# Designing a nanobody against a TfoX/Sxy family protein

The target is a TfoX/Sxy family protein from Hyphomicrobiales, possibly a single domain of it.

Target sequence: MAVSKEFAECLREQFSVVPGSETRRMFGGVGVFRHGLMYALGTSGGRLAFKTDSETIPAFEAAHCEEWIHTRANGTTARMGYWYAPDYILDDPEAFEKWAFEAYVTAVRADSRKPAGKRKLK

Starting nanobody: QVQLAETGGGLVQPGGARTLSCAASESVSSMRIIGWYRQAPGKPRELVAEILVADVIKYGDSLKGRFTISRDNAANTVNLQMNNLAPEDTALYYCNAVLKEGPGSSRYWGQGTQVTVSS

Backbone model:
Amino acid sequence: MAVSKEFAECLREQFSVVPGSETRRMFGGVGVFRHGLMYALGTSGGRLAFKTDSETIPAFEAAHCEEWIHTRANGTTARMGYWYAPDYILDDPEAFEKWAFEAYVTAVRADSRKPAGKRKLK
Amino acid sequence: QVQLAETGGGLVQPGGARTLSCAASESVSSMRIIGWYRQAPGKPRELVAEILVADVIKYGDSLKGRFTISRDNAANTVNLQMNNLAPEDTALYYCNAVLKEGPGSSRYWGQGTQVTVSS
């Protein structure tokens, strides 16, 4: 589950439209973080997915996106709360920024629900 | 719809100080994120400072220590105190807010206020 250097660099460049974002090469993929919160990821298959929750999933469904299903090494699957990005935003920086920042806000909502000692935003 | 209005821009001498104010048409306490961005000509927009829930404050990488963001609930504004200004601080400064409530996140921008630091 390793991603190419070229894909990782492409994501870094695309996410520059959300100031303060960082990409990290991770075991099996690329994580996209802002202020320590992961809000997007690049899969080993070279696809981009965004963090979602009940407030944002309807927009992904309306755009005919698919939920990302994580497959573990033992063959079992998990839903991680990430959905693949709409294809059209990859060539549209304004749309990309809108969808990406919405995913960051989703990560902020998730962090705010954690007990204070477990929160990453400090 | 939220309206954001920036004030306080203008011409300032190097080493000077200036306070920018962002007035909002909705309560600033109803914002999940509210803060300031800037954009100099020919450069990408960058984060200056923002306040998140629980009063967590984040600054742009090179701006901490010179700039201070604060919320004034009585005036319903978010203010940016800028000290020791230099020509590289010349930019259009924008207020930005995200509401806590509503279907999905809503993100709003002001029209911006120009700060020009003369050389």

Numbering is sequential along each chain, without an antibody scheme. The target's site centres on a helical stretch from Glu97 to Ser112, joined by Arg34 in a strand and Pro19, His35 and Leu121 in loops.

All structures here are computed, so every effect on binding is a prediction, not a measurement. Each trial substitutes nanobody residues in the baseline, the best design so far.

## Trial 1: Ser105Tyr

The backbone of Ser105, in CDR3, hydrogen-bonds to target Glu102. How does Ser105Tyr affect binding?

Prediction: Greatly reduced binding. No reliable pose emerges, perhaps because the ring is too bulky for a loop lying so near the helix. Ser105 stays.

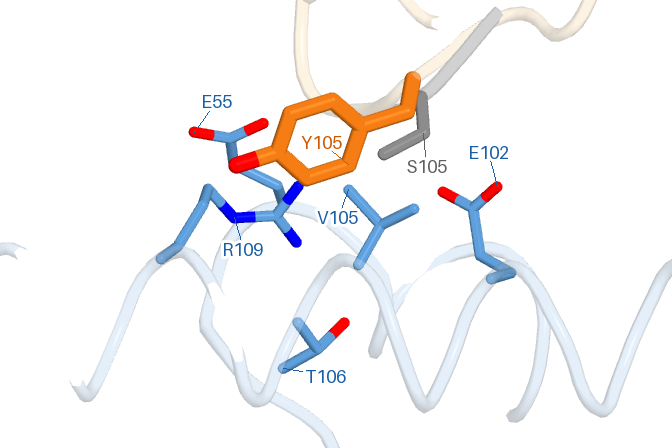
Ser105Tyr laid onto the baseline pose near target Glu102 and Val105, with the old side chain gray, the new one orange and target residues blue. The close-ups each come from a single predicted structure, whose polar contacts are dashed; the description keeps to bonds found in a majority of the models.

## Trial 2: Arg32Gln

Arg32, in CDR1, rests against target Val108 and the like-charged Arg109. Is Arg32Gln a stronger or weaker candidate?

Prediction: Stronger, it seems. Glutamine only grazes target Val105 and Arg109, and nanobody Glu50 loses its packing with target His35, so relief of charge repulsion is the likely benefit. Gln32 enters the baseline.

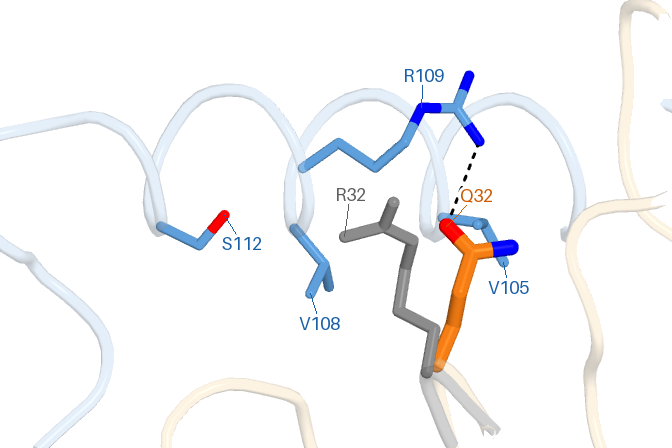
Arg32Gln with target Val105, Val108 and Arg109.

## Trial 3: Gln32Glu + Ile57Arg

Gln32 brushes target Val105 and Arg109, while Ile57, in CDR2, brushes target Lys122. Does Gln32Glu + Ile57Arg strengthen or weaken the complex?

Prediction: Strengthens it. Glu32 meets Arg109 in a salt bridge, while Arg57 remains peripheral. The bridge is a plausible cause, though neither substitution is tested alone. Both carry forward.

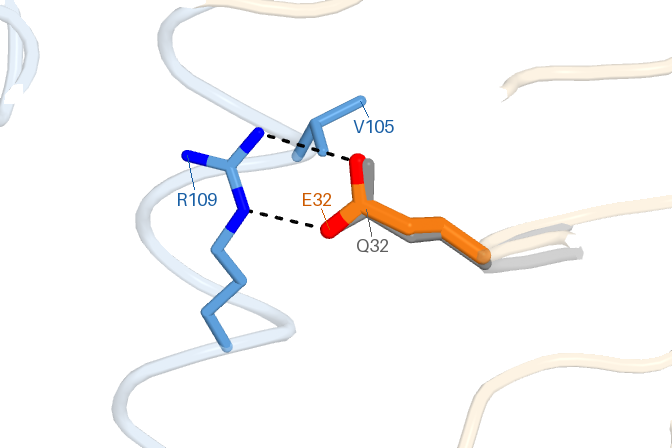
Gln32Glu with target Val105 and Arg109.

## Trial 4: Lys100Asn

Lys100, in CDR3, forms a salt bridge with target Glu55. Does Lys100Asn improve binding?

Prediction: No, a regression. Asparagine hydrogen-bonds to Glu55, but a neutral amide probably cannot replace the charge attraction. Lys100 stays.

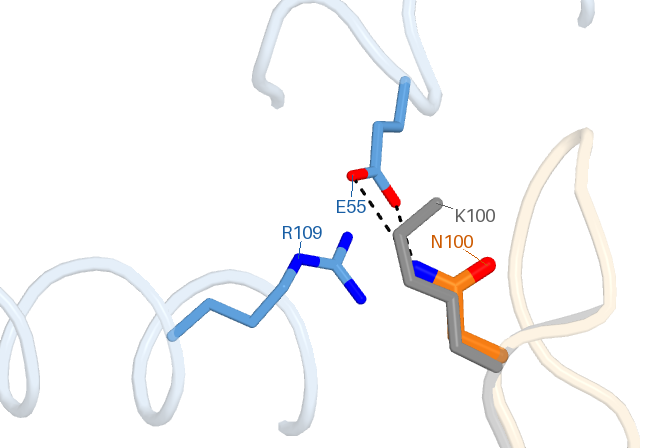
Lys100Asn with target Glu55 and Arg109.

## Trial 5: Glu32Lys

Glu32 lies against target Arg109 and pairs with its charge. Gain, loss or no change from Glu32Lys?

Prediction: A large loss, with no dependable pose. Lysine presumably restores the repulsion, consistent with glutamate and glutamine both faring better than arginine here. Glu32 stays.

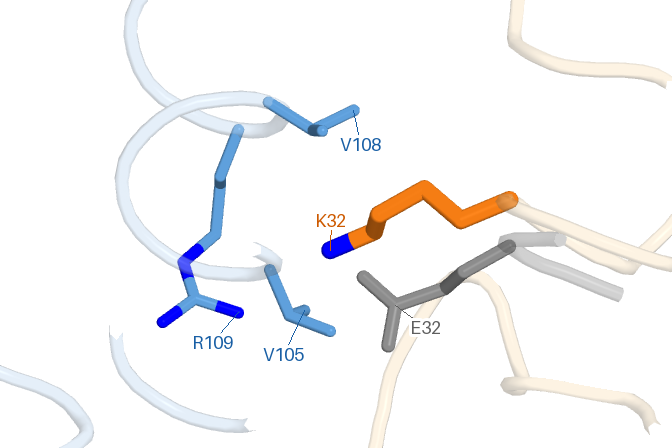
Glu32Lys with target Val105, Val108 and Arg109.

## Trial 6: Lys58Ile

Lys58, in CDR2, contacts target His35 and hydrogen-bonds to the backbone of target Lys122. True or false: Lys58Ile and the baseline bind about equally?

Prediction: False; the variant binds far better. Isoleucine keeps the His35 contact without the hydrogen bond, and the pose shifts. Nanobody Glu32 and Ile33 gain target Val105, and nanobody Leu52 trades target Leu121 for Tyr104. Nanobody Val53 and Lys100 part from target Ser112 and Glu55, respectively.

A branched hydrophobic side chain may let the nanobody settle better against the helix. Ile58 is adopted.

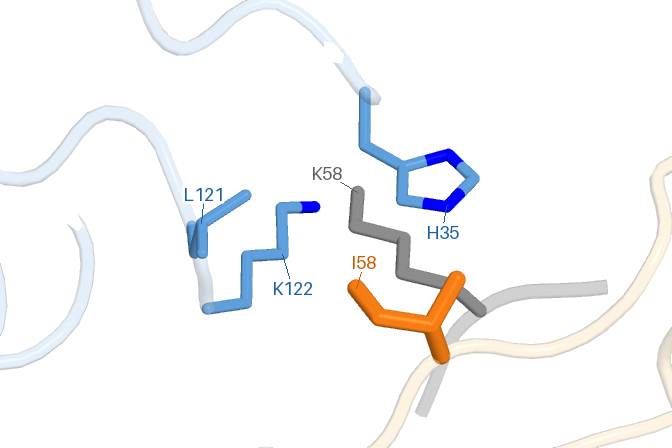
Lys58Ile with target His35, Leu121 and Lys122.

## Trial 7: Glu50Asp + Val98Leu + Ser106Glu

Glu50, in CDR2, forms a salt bridge with target Arg34. In CDR3, Val98 leans on target Phe101 and Ser106 skims target Lys98. What does Glu50Asp + Val98Leu + Ser106Glu do to binding?

Prediction: Sharply reduced binding, without a credible pose. Aspartate may fall short of Arg34, or leucine may crowd Phe101, but no single substitution can be blamed. All are dropped.

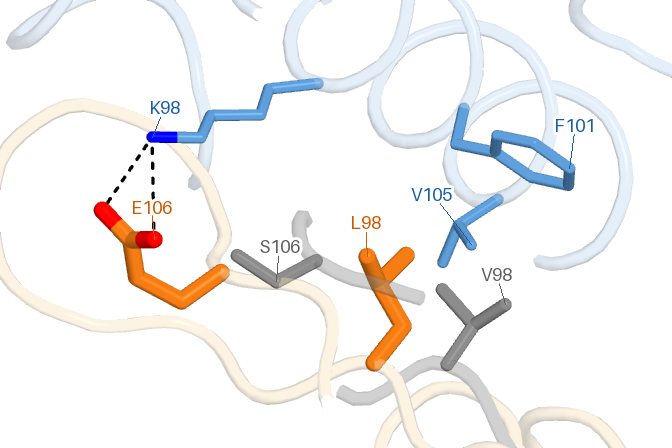
Val98Leu and Ser106Glu with target Lys98, Phe101 and Val105.

## Trial 8: Ser29Ala

Ser29, in CDR1, has no lasting contact with the target. Is Ser29Ala a stronger or weaker candidate?

Prediction: Neither; it seems roughly equivalent. Alanine also stays clear of the target, so the hydroxyl probably matters little. The baseline is unchanged.

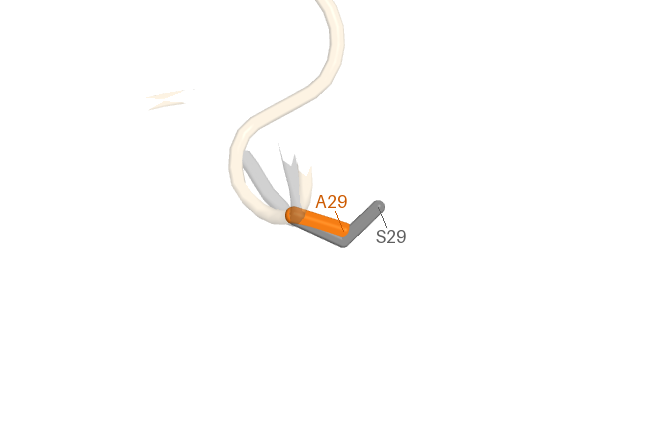
Ser29Ala, with no target residue near enough to draw.

## Trial 9: Val53Ile + Ile58Ala

In CDR2, Val53 nestles against target Val105, Val108 and Arg109, and Ile58 against target His35. Does Val53Ile + Ile58Ala strengthen or weaken the complex?

Prediction: Weakens it greatly. Both positions keep their partners, but nanobody Glu32 loses its bridge to Arg109, and nanobody Leu52 leaves target Tyr104 and Val108. Extra bulk at 53, less at 58, or both may unseat the loop. Neither is kept.

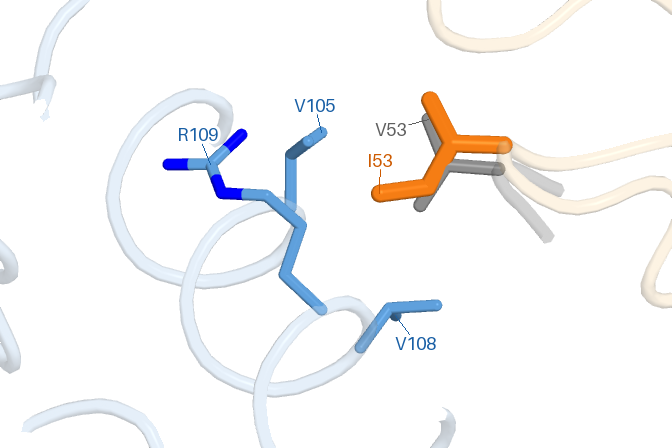
Val53Ile with target Val105, Val108 and Arg109.

## Trial 10: Val56Ile + Pro103Val + Arg107Gln

Val56, in CDR2, touches target Leu121. In CDR3, Pro103 touches target Trp99, while Arg107 contacts target Pro19 and Phe101 and forms a salt bridge with Glu97. Does Val56Ile + Pro103Val + Arg107Gln improve binding?

Prediction: Yes, an improvement. Ile56 keeps Leu121, and Val103 reaches target Ala59 as well as Trp99. Gln107 gives up Pro19, keeps Phe101 and hydrogen-bonds to Glu97. Nanobody Glu50 gains a hydrogen bond to target His35.

Broader hydrophobic contact may help, but the credit cannot be divided. All three carry forward.

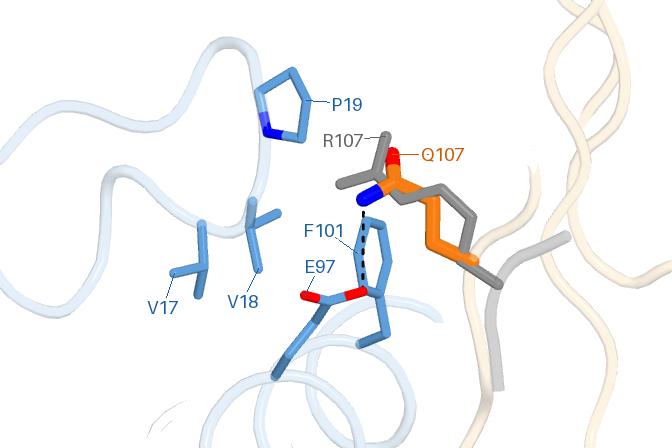
Arg107Gln with target Pro19, Glu97 and Phe101.

## Trial 11: Val98Thr

Val98 sits against the ring of target Phe101. Gain, loss or no change from Val98Thr?

Prediction: A large loss. Threonine still touches Phe101, but nanobody Val53 leaves target Val105, and nanobody Gln107 now touches target Glu97 without a hydrogen bond. Despite its similar shape, threonine probably brings an unwelcome hydroxyl into a nonpolar spot. Val98 stays.

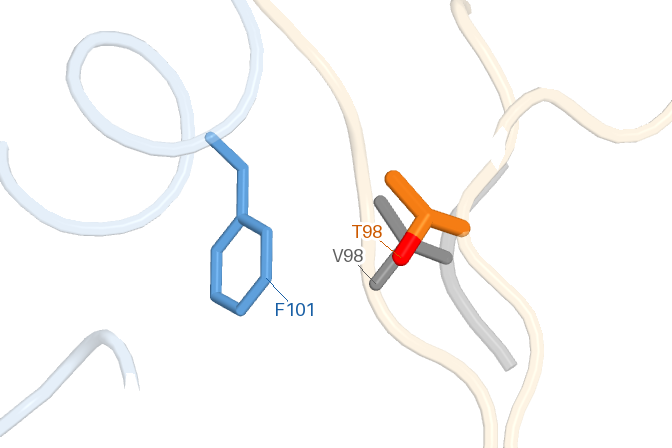
Val98Thr with target Phe101.

## Trial 12: Glu50Trp

Glu50 holds target Arg34 by a salt bridge and His35 by a hydrogen bond. True or false: Glu50Trp and the baseline bind about equally?

Prediction: False; the variant binds far worse, and its placement is uncertain. Tryptophan removes the charge and probably overfills this polar contact. Glu50 stays.

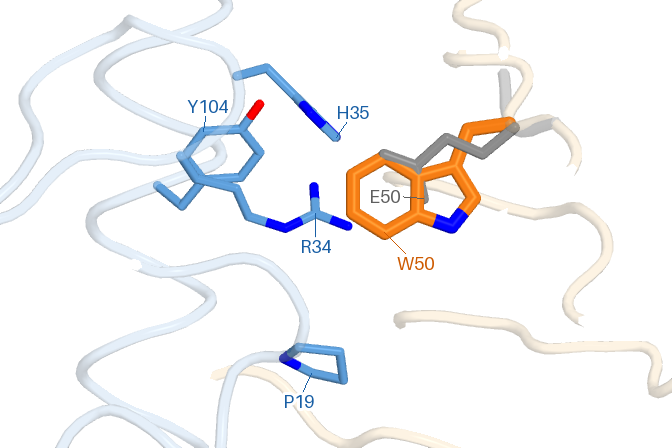
Glu50Trp laid onto the baseline pose near target Arg34 and His35.

## Trial 13: Arg57Glu

Arg57 now makes no consistent contact with the target. How does Arg57Glu affect binding?

Prediction: Essentially unaltered binding. Glutamate makes no consistent contact either, suggesting that charge here matters little. Arg57 stays.

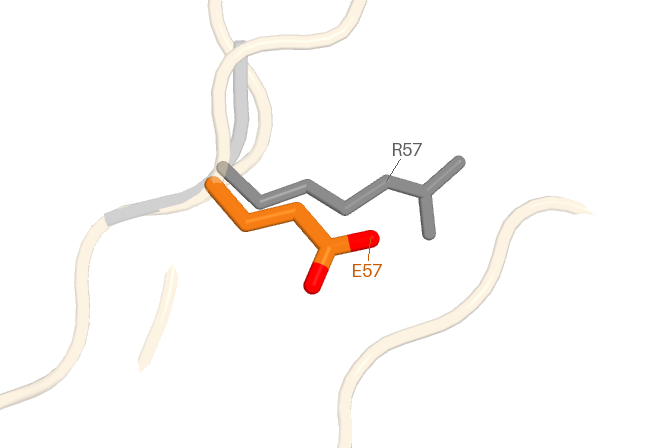
Arg57Glu, with no target residue near enough to draw.

## Trial 14: Val53Tyr

Val53 fits against target Val105, Val108 and Arg109. Is Val53Tyr a stronger or weaker candidate?

Prediction: Much weaker, it seems. Tyrosine leaves both valines and lies against target Arg109 and Ser112. Nanobody Glu32 loses its salt bridge, and CDR3 contacts with target Glu102 rearrange. The ring is probably too large for the space valine fills. Val53 stays.

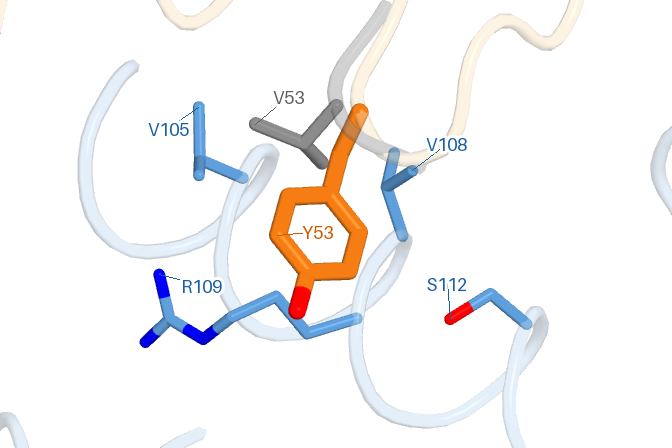
Val53Tyr with target Val105, Val108, Arg109 and Ser112.

## Trial 15: Val98Ile

Val98 makes a nonpolar contact with target Phe101. Does Val98Ile strengthen or weaken the complex?

Prediction: Weakens it greatly. Isoleucine keeps Phe101, but nanobody Val53 loses target Val105, and nanobody Glu32 nears the like-charged target Glu102. Nanobody Gly104 loses its backbone hydrogen bond to Glu102, while nanobody Ser105 swaps packing there for a hydrogen bond. Together with the threonine result, this suggests that both size and polarity are tightly constrained. Val98 stays.

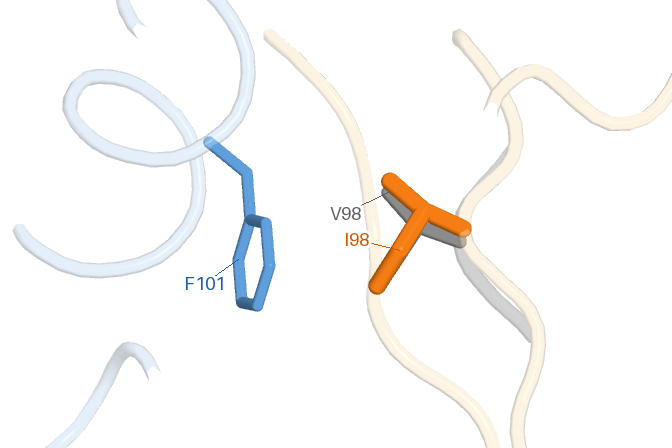
Val98Ile with target Phe101.

## The final design

The best design comes from trial 10 and carries Arg32Glu + Val56Ile + Ile57Arg + Lys58Ile + Pro103Val + Arg107Gln. It is predicted to bind far better than the start, with a confidently modelled interface.

Final sequence: QVQLAETGGGLVQPGGARTLSCAASESVSSMEIIGWYRQAPGKPRELVAEILVADIRIYGDSLKGRFTISRDNAANTVNLQMNNLAPEDTALYYCNAVLKEGVGSSQYWGQGTQVTVSS

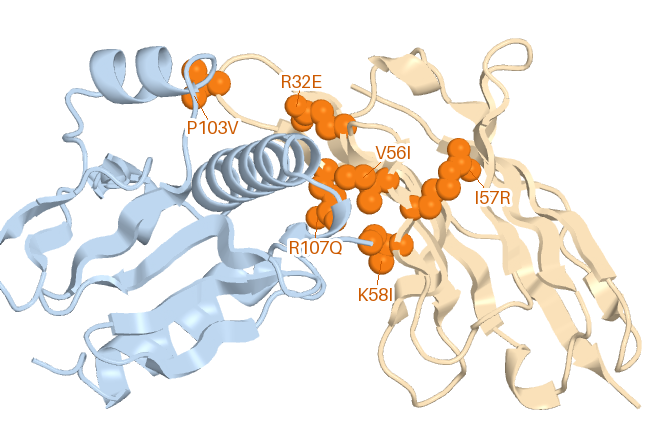
The final complex, with the target pale blue, the nanobody pale orange and side chains that differ from the start as orange spheres.

## What this target wants

The predictions favor a close hydrophobic fit along the target helix. Nanobody Ile33, Leu52, Val53 and Val98 together cover target Phe101, Tyr104, Val105 and Val108, with valine preferred at 53 and 98. Isoleucine at nanobody position 58 suits target His35. Nanobody Ile56, Val103 and Gln107 are supported only as a group.

Around this core, the predictions favor complementary charges: nanobody Glu32 against target Arg109, Glu50 against target Arg34, and Lys100 near an acidic target residue, finally Glu102. Nanobody Tyr37 also hydrogen-bonds to Arg34, while Gly104 and Ser105 hold CDR3 to the helix through backbone hydrogen bonds.

On the nanobody, positions 29 and 57 appear tolerant. The predictions argue against positive charge at 32, loss of charge at 100, large rings at 50, 53 or 105, and anything larger or more polar than valine at 98.